# Fitting a nanobody to an Aspergillus hydrophobin

This site on an Aspergillus hydrophobin posed a problem of mixed chemistry. Aromatic and aliphatic side chains, which favor burial, lay close to carboxylates, which are costly to strip of water, and a nanobody had to accommodate both. All structures and binding outcomes here came from computation, not experiment.

Target sequence: MHLKTLLLTLTATLAAAELIEYCPFAQDKTGMLQHPYCCDSYTPSAVTSLAVEGNNCQQLTEPAAKCPNGLGVKCCYTIGPKFICTADGVLEDD

Starting nanobody: EVQLVESGGGLVQTGGSLRLSCTASGSISNFAVIGWYRQVPGTQYELVAGIIRRDRTEYEDSVKGRFTISRDNAKNTLYLQMNSLKPEDTGMYYCAGYNPYLFPSSWGQGTQVTVSS

A model of the two together, with the target as the first chain:
Amino acid sequence: MHLKTLLLTLTATLAAAELIEYCPFAQDKTGMLQHPYCCDSYTPSAVTSLAVEGNNCQQLTEPAAKCPNGLGVKCCYTIGPKFICTADGVLEDD
Amino acid sequence: EVQLVESGGGLVQTGGSLRLSCTASGSISNFAVIGWYRQVPGTQYELVAGIIRRDRTEYEDSVKGRFTISRDNAKNTLYLQMNSLKPEDTGMYYCAGYNPYLFPSSWGQGTQVTVSS
Repeated sequence: MHLKTLLLTLTATLAAAELIEYCPFAQDKTGMLQHPYCCDSYTPSAVTSLAVEGNNCQQLTEPAAKCPNGLGVKCCYTIGPKFICTADGVLEDD
Repeated sequence: EVQLVESGGGLVQTGGSLRLSCTASGSISNFAVIGWYRQVPGTQYELVAGIIRRDRTEYEDSVKGRFTISRDNAKNTLYLQMNSLKPEDTGMYYCAGYNPYLFPSSWGQGTQVTVSS
């Protein structure tokens, strides 16, 4: 606890400590840059067990612990129309 | 939009060294993820080395021990020191990265590295 942002009336929420949600480099051995997304569902990748394909994905515009549909935030890169997701989003204080 | 510009490529003999630089038009400390990629024509891009957040580094296995990535926030520059170069290191080298909220991913135009036998 320890964050001092809790002073009193001004520090009402967890968002008081600026949050960042980011992605590692793709963990399917491609190393692609990934961004955090919320997708409606996931299907297994046809080419590797290290990734899943996301369906109807929307890139996040602000940090989120969970997507509106209750699923976790995933890290994905794109190849054509496909979203290839290889990790979970990482949420940290900035 | 943040622009990235690479420099330092060139022709070098096997066993030689080069240092690549990538200068950002904005603050390079704003990149949450930034790194170096390379491409031999006809192949996909390959991550060579990267920095996640402040100081977590990653390297492709074939370059570990030979290449060192570093970032100098005061000079707004990302570096790749390449030692003990081999012909298979030949390719176009790109600096690329992003911040999830401040700007979309940015890629430089690349700098050519050619390692002769």

Numbering runs sequentially along each chain, without an antibody scheme. Each variant was built on the best design so far, called the reference, and all mutations were in the binder.

At the outset, binder V33, Y37, L47 and I52 gathered around target F25, and W107 lay against target L33. CDR2 reached the target's acidic C-terminus, while CDR3 ran past target I20, E21 and H35.

## G50L and R53K

In CDR2, G50 grazed target F25, while R53 rested on target I20 and Y22 and formed salt bridges with E92 and D94. Predicted binding after G50L and R53K was far worse than that of the reference. No reliable pose emerged, so crowding by leucine could not be distinguished from loss of the guanidinium group.

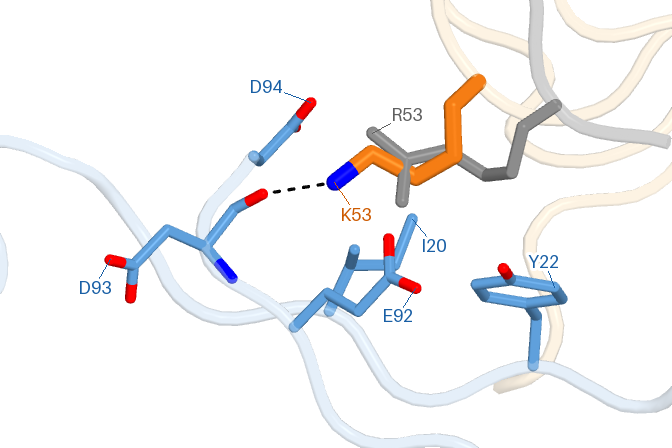
R53K near target I20, Y22, E92 and D94, with the old side chain gray, the new one orange and target residues blue. Throughout, dashed lines are the polar contacts of just the one model drawn; the description keeps to bonds found in a majority of the models.

## A96T

A96, at the base of CDR3, made only glancing contact with target L33. With A96T, modelled binding stayed about where it was. Threonine came little closer, and binder Y98 traded backbone hydrogen bonds for packing on target Y22 and P36, apparently an even exchange. Alanine was kept.

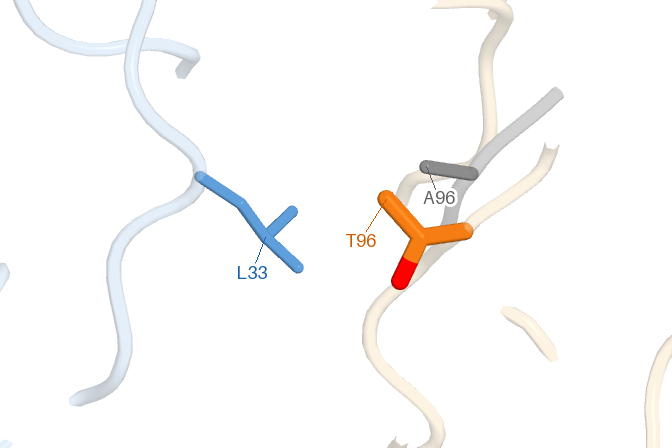
A96T beside target L33.

## I52V and Y101H

I52 in CDR2 covered target Y22, P24 and F25. Y101 in CDR3 hydrogen-bonded to the backbone of target E21 and lay along T61, E62 and P63. Together, I52V and Y101H increased predicted affinity, and both entered the reference.

Valine retained only F25, while histidine packed on target I20 and hydrogen-bonded to D94, which binder R53 released. A compact polar ring plausibly suited this boundary between hydrocarbon and acid, though the pair did not separate the contributions.

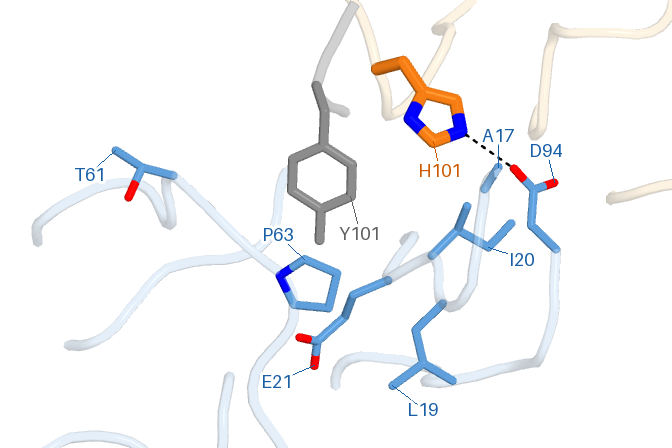
Y101H among target I20, E21, T61, P63 and D94.

## I34D and R54S

I34 in CDR1 and R54 in CDR2 only brushed target F25 and D94, respectively. The I34D and R54S variant showed greatly reduced binding in the prediction. Aspartate remained marginal and serine found no steady partner, so the contacts explained little. Position 34 usually faces a nanobody's core, where a charge could have disturbed the fold.

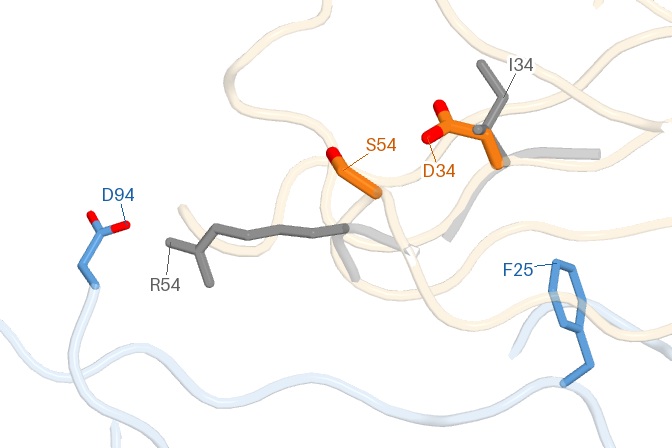
I34D and R54S with target F25 and D94.

## A32N and H101I

A32 in CDR1 sat against target Y22, and H101 spanned target I20 and D94. Carrying A32N and H101I, the binder was predicted to bind worse than the reference. Asparagine merely skimmed I20 and Y22, and isoleucine held no steady contact. Losing the hydrogen bond to D94 was a likely cost, but either mutation could have contributed.

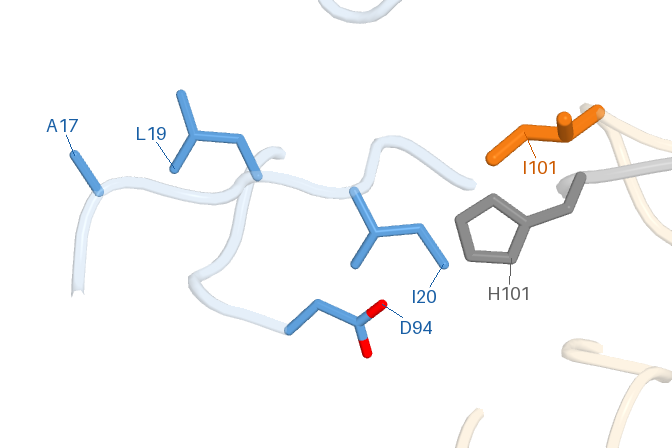
H101I near target L19, I20 and D94.

## A96I and S105V

A96 lay at the edge of target L33, and S105 in CDR3 hydrogen-bonded to target H35. Computed binding after A96I and S105V was weaker than the reference's. Isoleucine remained peripheral. Valine gave up the hydrogen bond and packed on L33, which binder W107 no longer contacted, so the pair may simply have displaced useful packing.

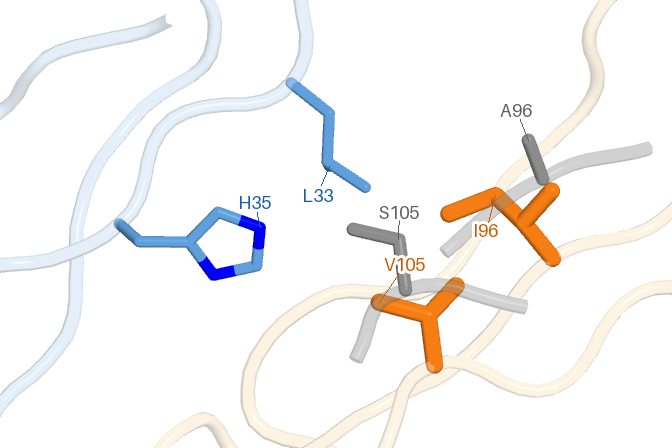
S105V and A96I beside target L33 and H35.

## R54G and H101R

R54 had only a slight contact with target D94, whereas H101 hydrogen-bonded to it and packed on I20. With R54G and H101R, expected binding remained about the same, and neither was retained. Glycine had no steady contact, but arginine kept I20 and formed a salt bridge with D94. It seemed able to do histidine's job, unless the mutations offset each other.

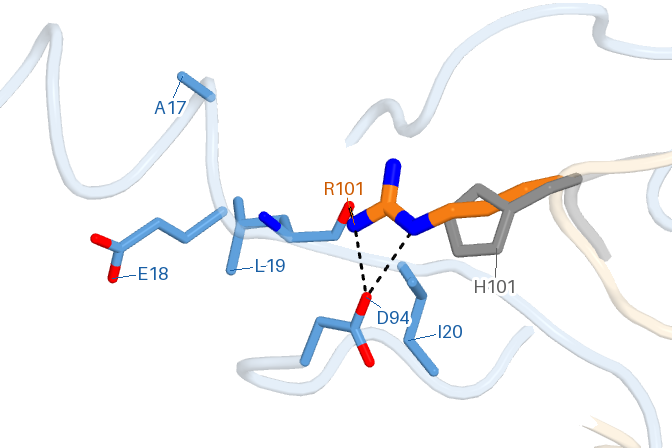
H101R near target I20 and D94.

## A32F and S105I

A32 packed on target Y22, and S105 supplied its hydrogen bond to target H35. Combining A32F and S105I decreased predicted affinity. Phenylalanine reached I20 and Y22, and isoleucine covered L33 and H35, but binder Y98 left Y22 and P100 left I20. The added bulk may have pushed CDR3 off its contacts.

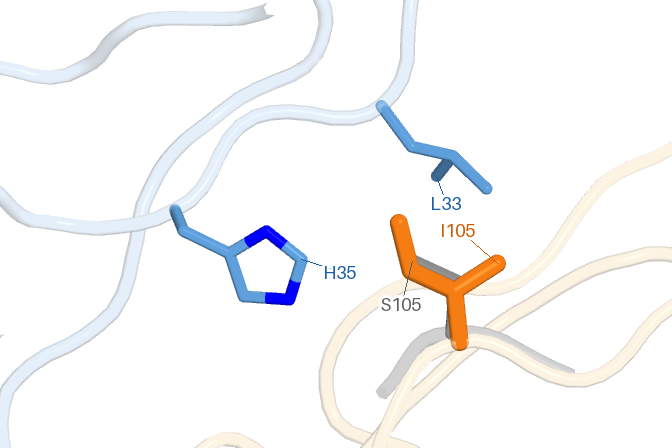
S105I beside target L33 and H35.

## R53L

In this reference, R53 lay across target I20 and Y22, paired with E92 and hydrogen-bonded to the D93 backbone. The R53L variant showed sharply reduced binding in the model. Leucine kept only Y22. This single mutation suggested that hydrocarbon could not replace a side chain whose charged tip also reached the acidic C-terminus.

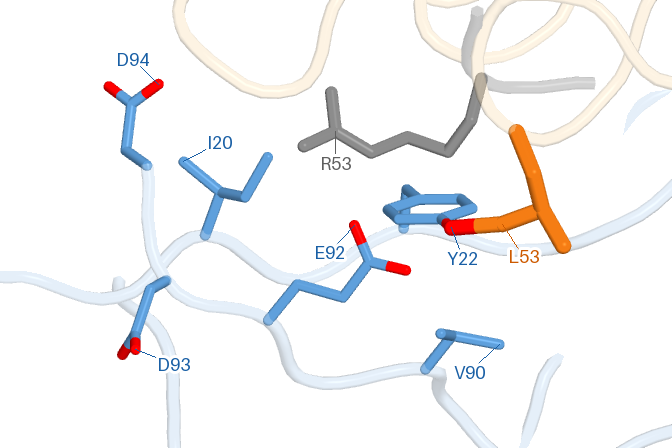
R53L among target I20, Y22, E92 and D93.

## V33D

V33 in CDR1 packed against target F25. Carrying V33D, the binder was expected to bind far worse than the reference. Aspartate still touched F25 and added hydrogen bonds to target Y22 and the F25 backbone. These probably failed to repay the cost of desolvating a carboxylate among aromatic rings.

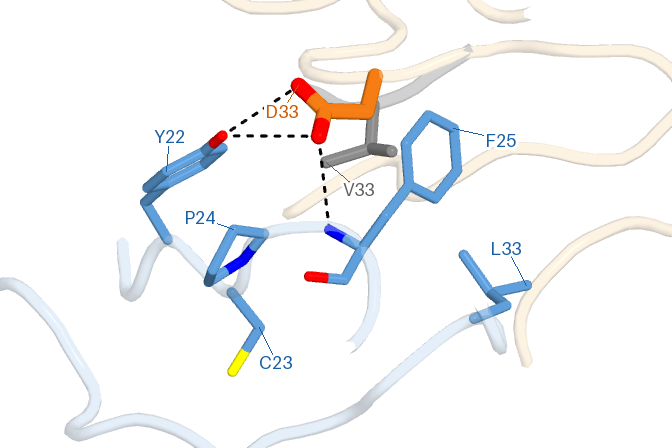
V33D near target Y22, P24 and F25.

## G50P and R53N

G50 lay just within reach of target F25, and R53 linked the I20 and Y22 surface to E92 and D93. Predicted binding after G50P and R53N fell far below the reference's. Proline packed on F25, but asparagine scarcely reached Y22 or E92. The lost arginine contacts could have sufficed, although proline may also have strained the backbone.

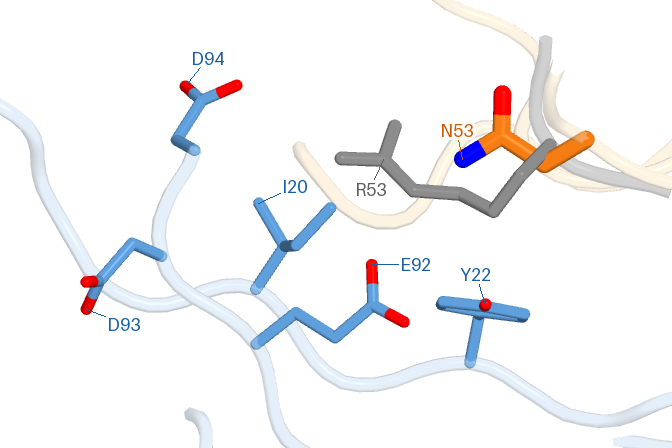
R53N near target Y22, E92 and D93.

## R53P

R53 again began with its stem on target I20 and Y22 and its tip toward E92 and D93. With R53P alone, computed binding got much worse. Like leucine, proline retained only Y22, reinforcing the inference that this position needed both reach and charge.

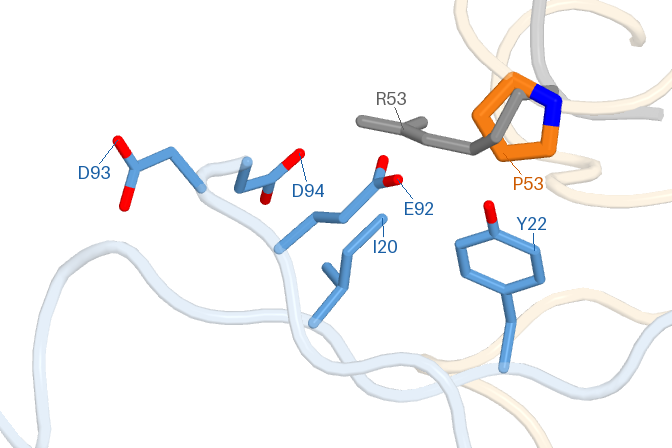
R53P among target I20, Y22, E92 and D93.

## Y98H and P104G

In CDR3, Y98 packed on target Y22 and H35, while P104 barely met H35. The Y98H and P104G pair raised predicted affinity and was carried forward.

Histidine left Y22 but both packed on and hydrogen-bonded to H35. Glycine stayed peripheral, and neighboring F103 gained contact with target T61. The smaller ring may have fitted better, or glycine may have let the loop settle; neither was tested alone.

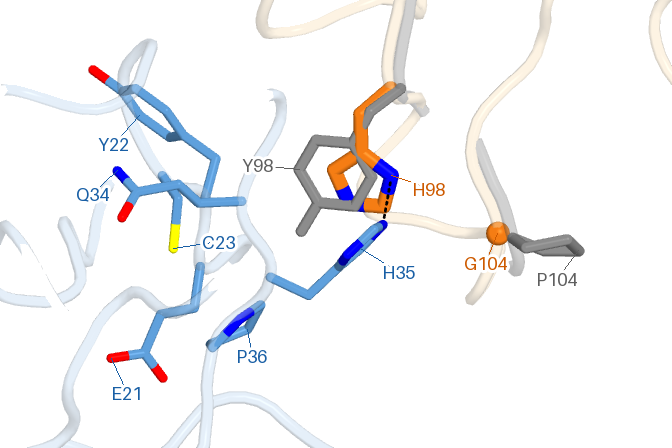
Y98H and P104G near target Y22, Q34 and H35.

## H101Y

In the new reference, H101 hydrogen-bonded to target D94. The H101Y variant, which restored the starting residue, showed reduced binding in the prediction. Tyrosine only grazed target L19 and I20. Binder R53 regained D94, apparently without compensating. This supported a contribution from histidine itself and fitted the other variants here: arginine had engaged D94, whereas isoleucine had not.

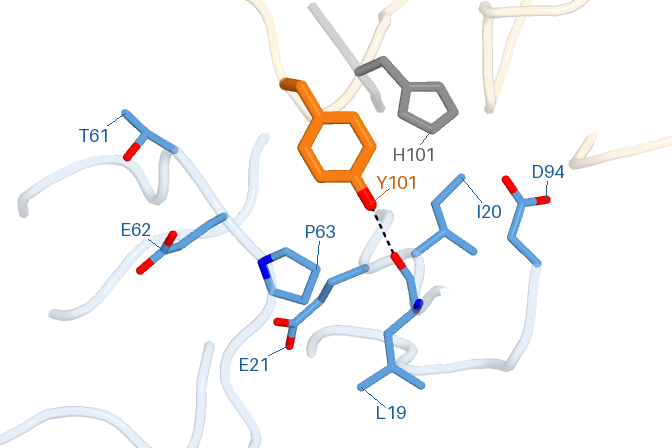
H101Y near target L19, I20 and D94.

## G35I

G35, at the end of CDR1, was in faint contact with target F25. Carrying G35I, the binder was predicted to bind much worse than the reference. Isoleucine packed on F25 and L33, but binder V33 lost target P24, Y37 lost F25 and W107 lost L33. Glycine had probably left the room those target side chains needed.

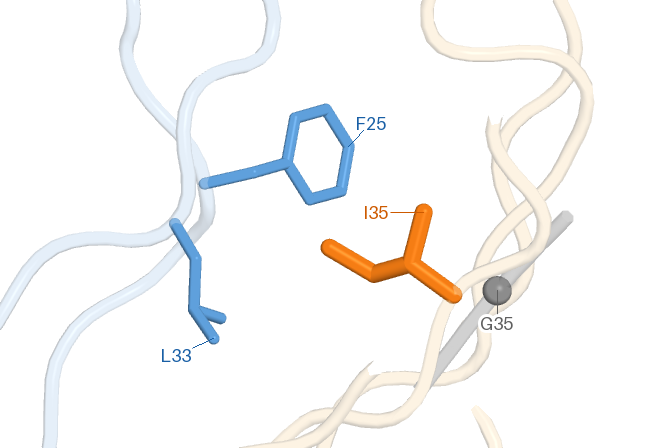
G35I beside target F25 and L33.

## P100R

P100 in CDR3 rested on target I20. Modelled binding after P100R was worse than that of the reference. Arginine kept I20 and added a salt bridge to D94, so its own contacts did not explain the decline. Proline may have been holding the loop in a useful shape.

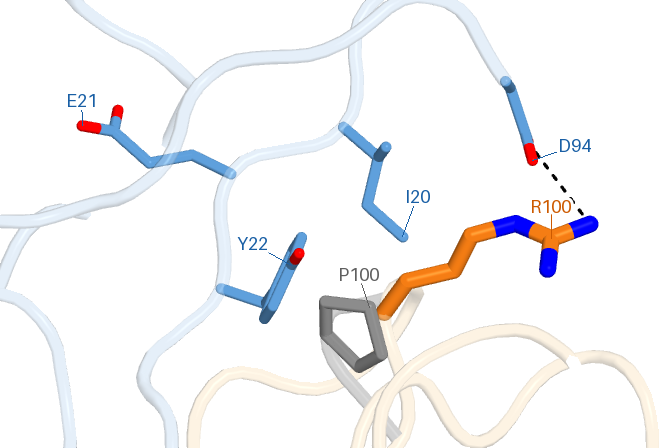
P100R near target I20, Y22 and D94.

## S105F

S105 hydrogen-bonded to target H35. With S105F, predicted binding got better, and the mutation was kept. Phenylalanine spread across target L33, Q34 and H35, while binder W107 stayed on L33. Elsewhere, R54 gained a salt bridge to target E92, and H98 lost its hydrogen bond to H35.

A flat ring plausibly covered this patch well enough to outweigh the lost hydrogen bonds. Valine and isoleucine had accompanied poorer predictions, but with second mutations and in an earlier reference, so their shape could not be blamed with confidence.

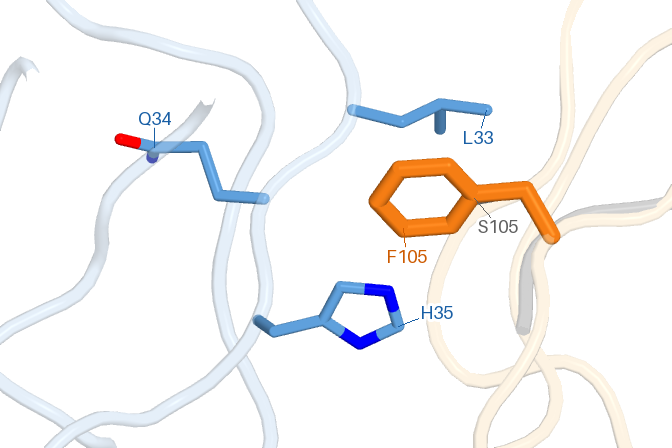
S105F beside target L33, Q34 and H35.

## What the target wants from a binder

The best design carried I52V, Y98H, Y101H, P104G and S105F. It was predicted to bind far better than the start, with a confidently modelled interface.

Final nanobody: EVQLVESGGGLVQTGGSLRLSCTASGSISNFAVIGWYRQVPGTQYELVAGIVRRDRTEYEDSVKGRFTISRDNAKNTLYLQMNSLKPEDTGMYYCAGHNPHLFGFSWGQGTQVTVSS

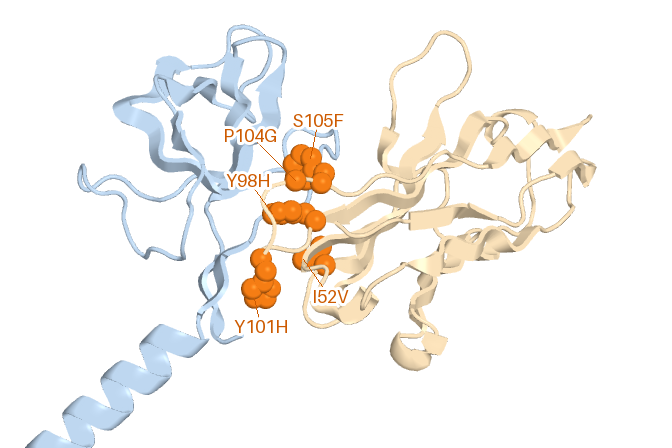
The whole final complex, with the target pale blue, the binder pale orange and side chains that differ from the start as orange spheres.

Around target F25 and L33, the predictions favored a roomy hydrophobic surface made from binder V33, Y37, L47, V52 and W107, with glycine at 35. An aromatic ring at binder 105 extended this surface to target H35, alongside H98.

Toward the acidic C-terminus, they favored side chains combining packing with polar contact: arginine at binder 53 for target I20, Y22 and E92, and histidine, or possibly arginine, at 101 for D94. Proline was preferred to arginine at 100.

The clearest things to avoid were shortening and neutralizing R53, burying an acid at 33 and filling the space at 35. New hydrogen bonds, salt bridges or packing did not by themselves improve predicted binding, particularly where they seemed to cost desolvation, loop shape or a neighbor's contacts.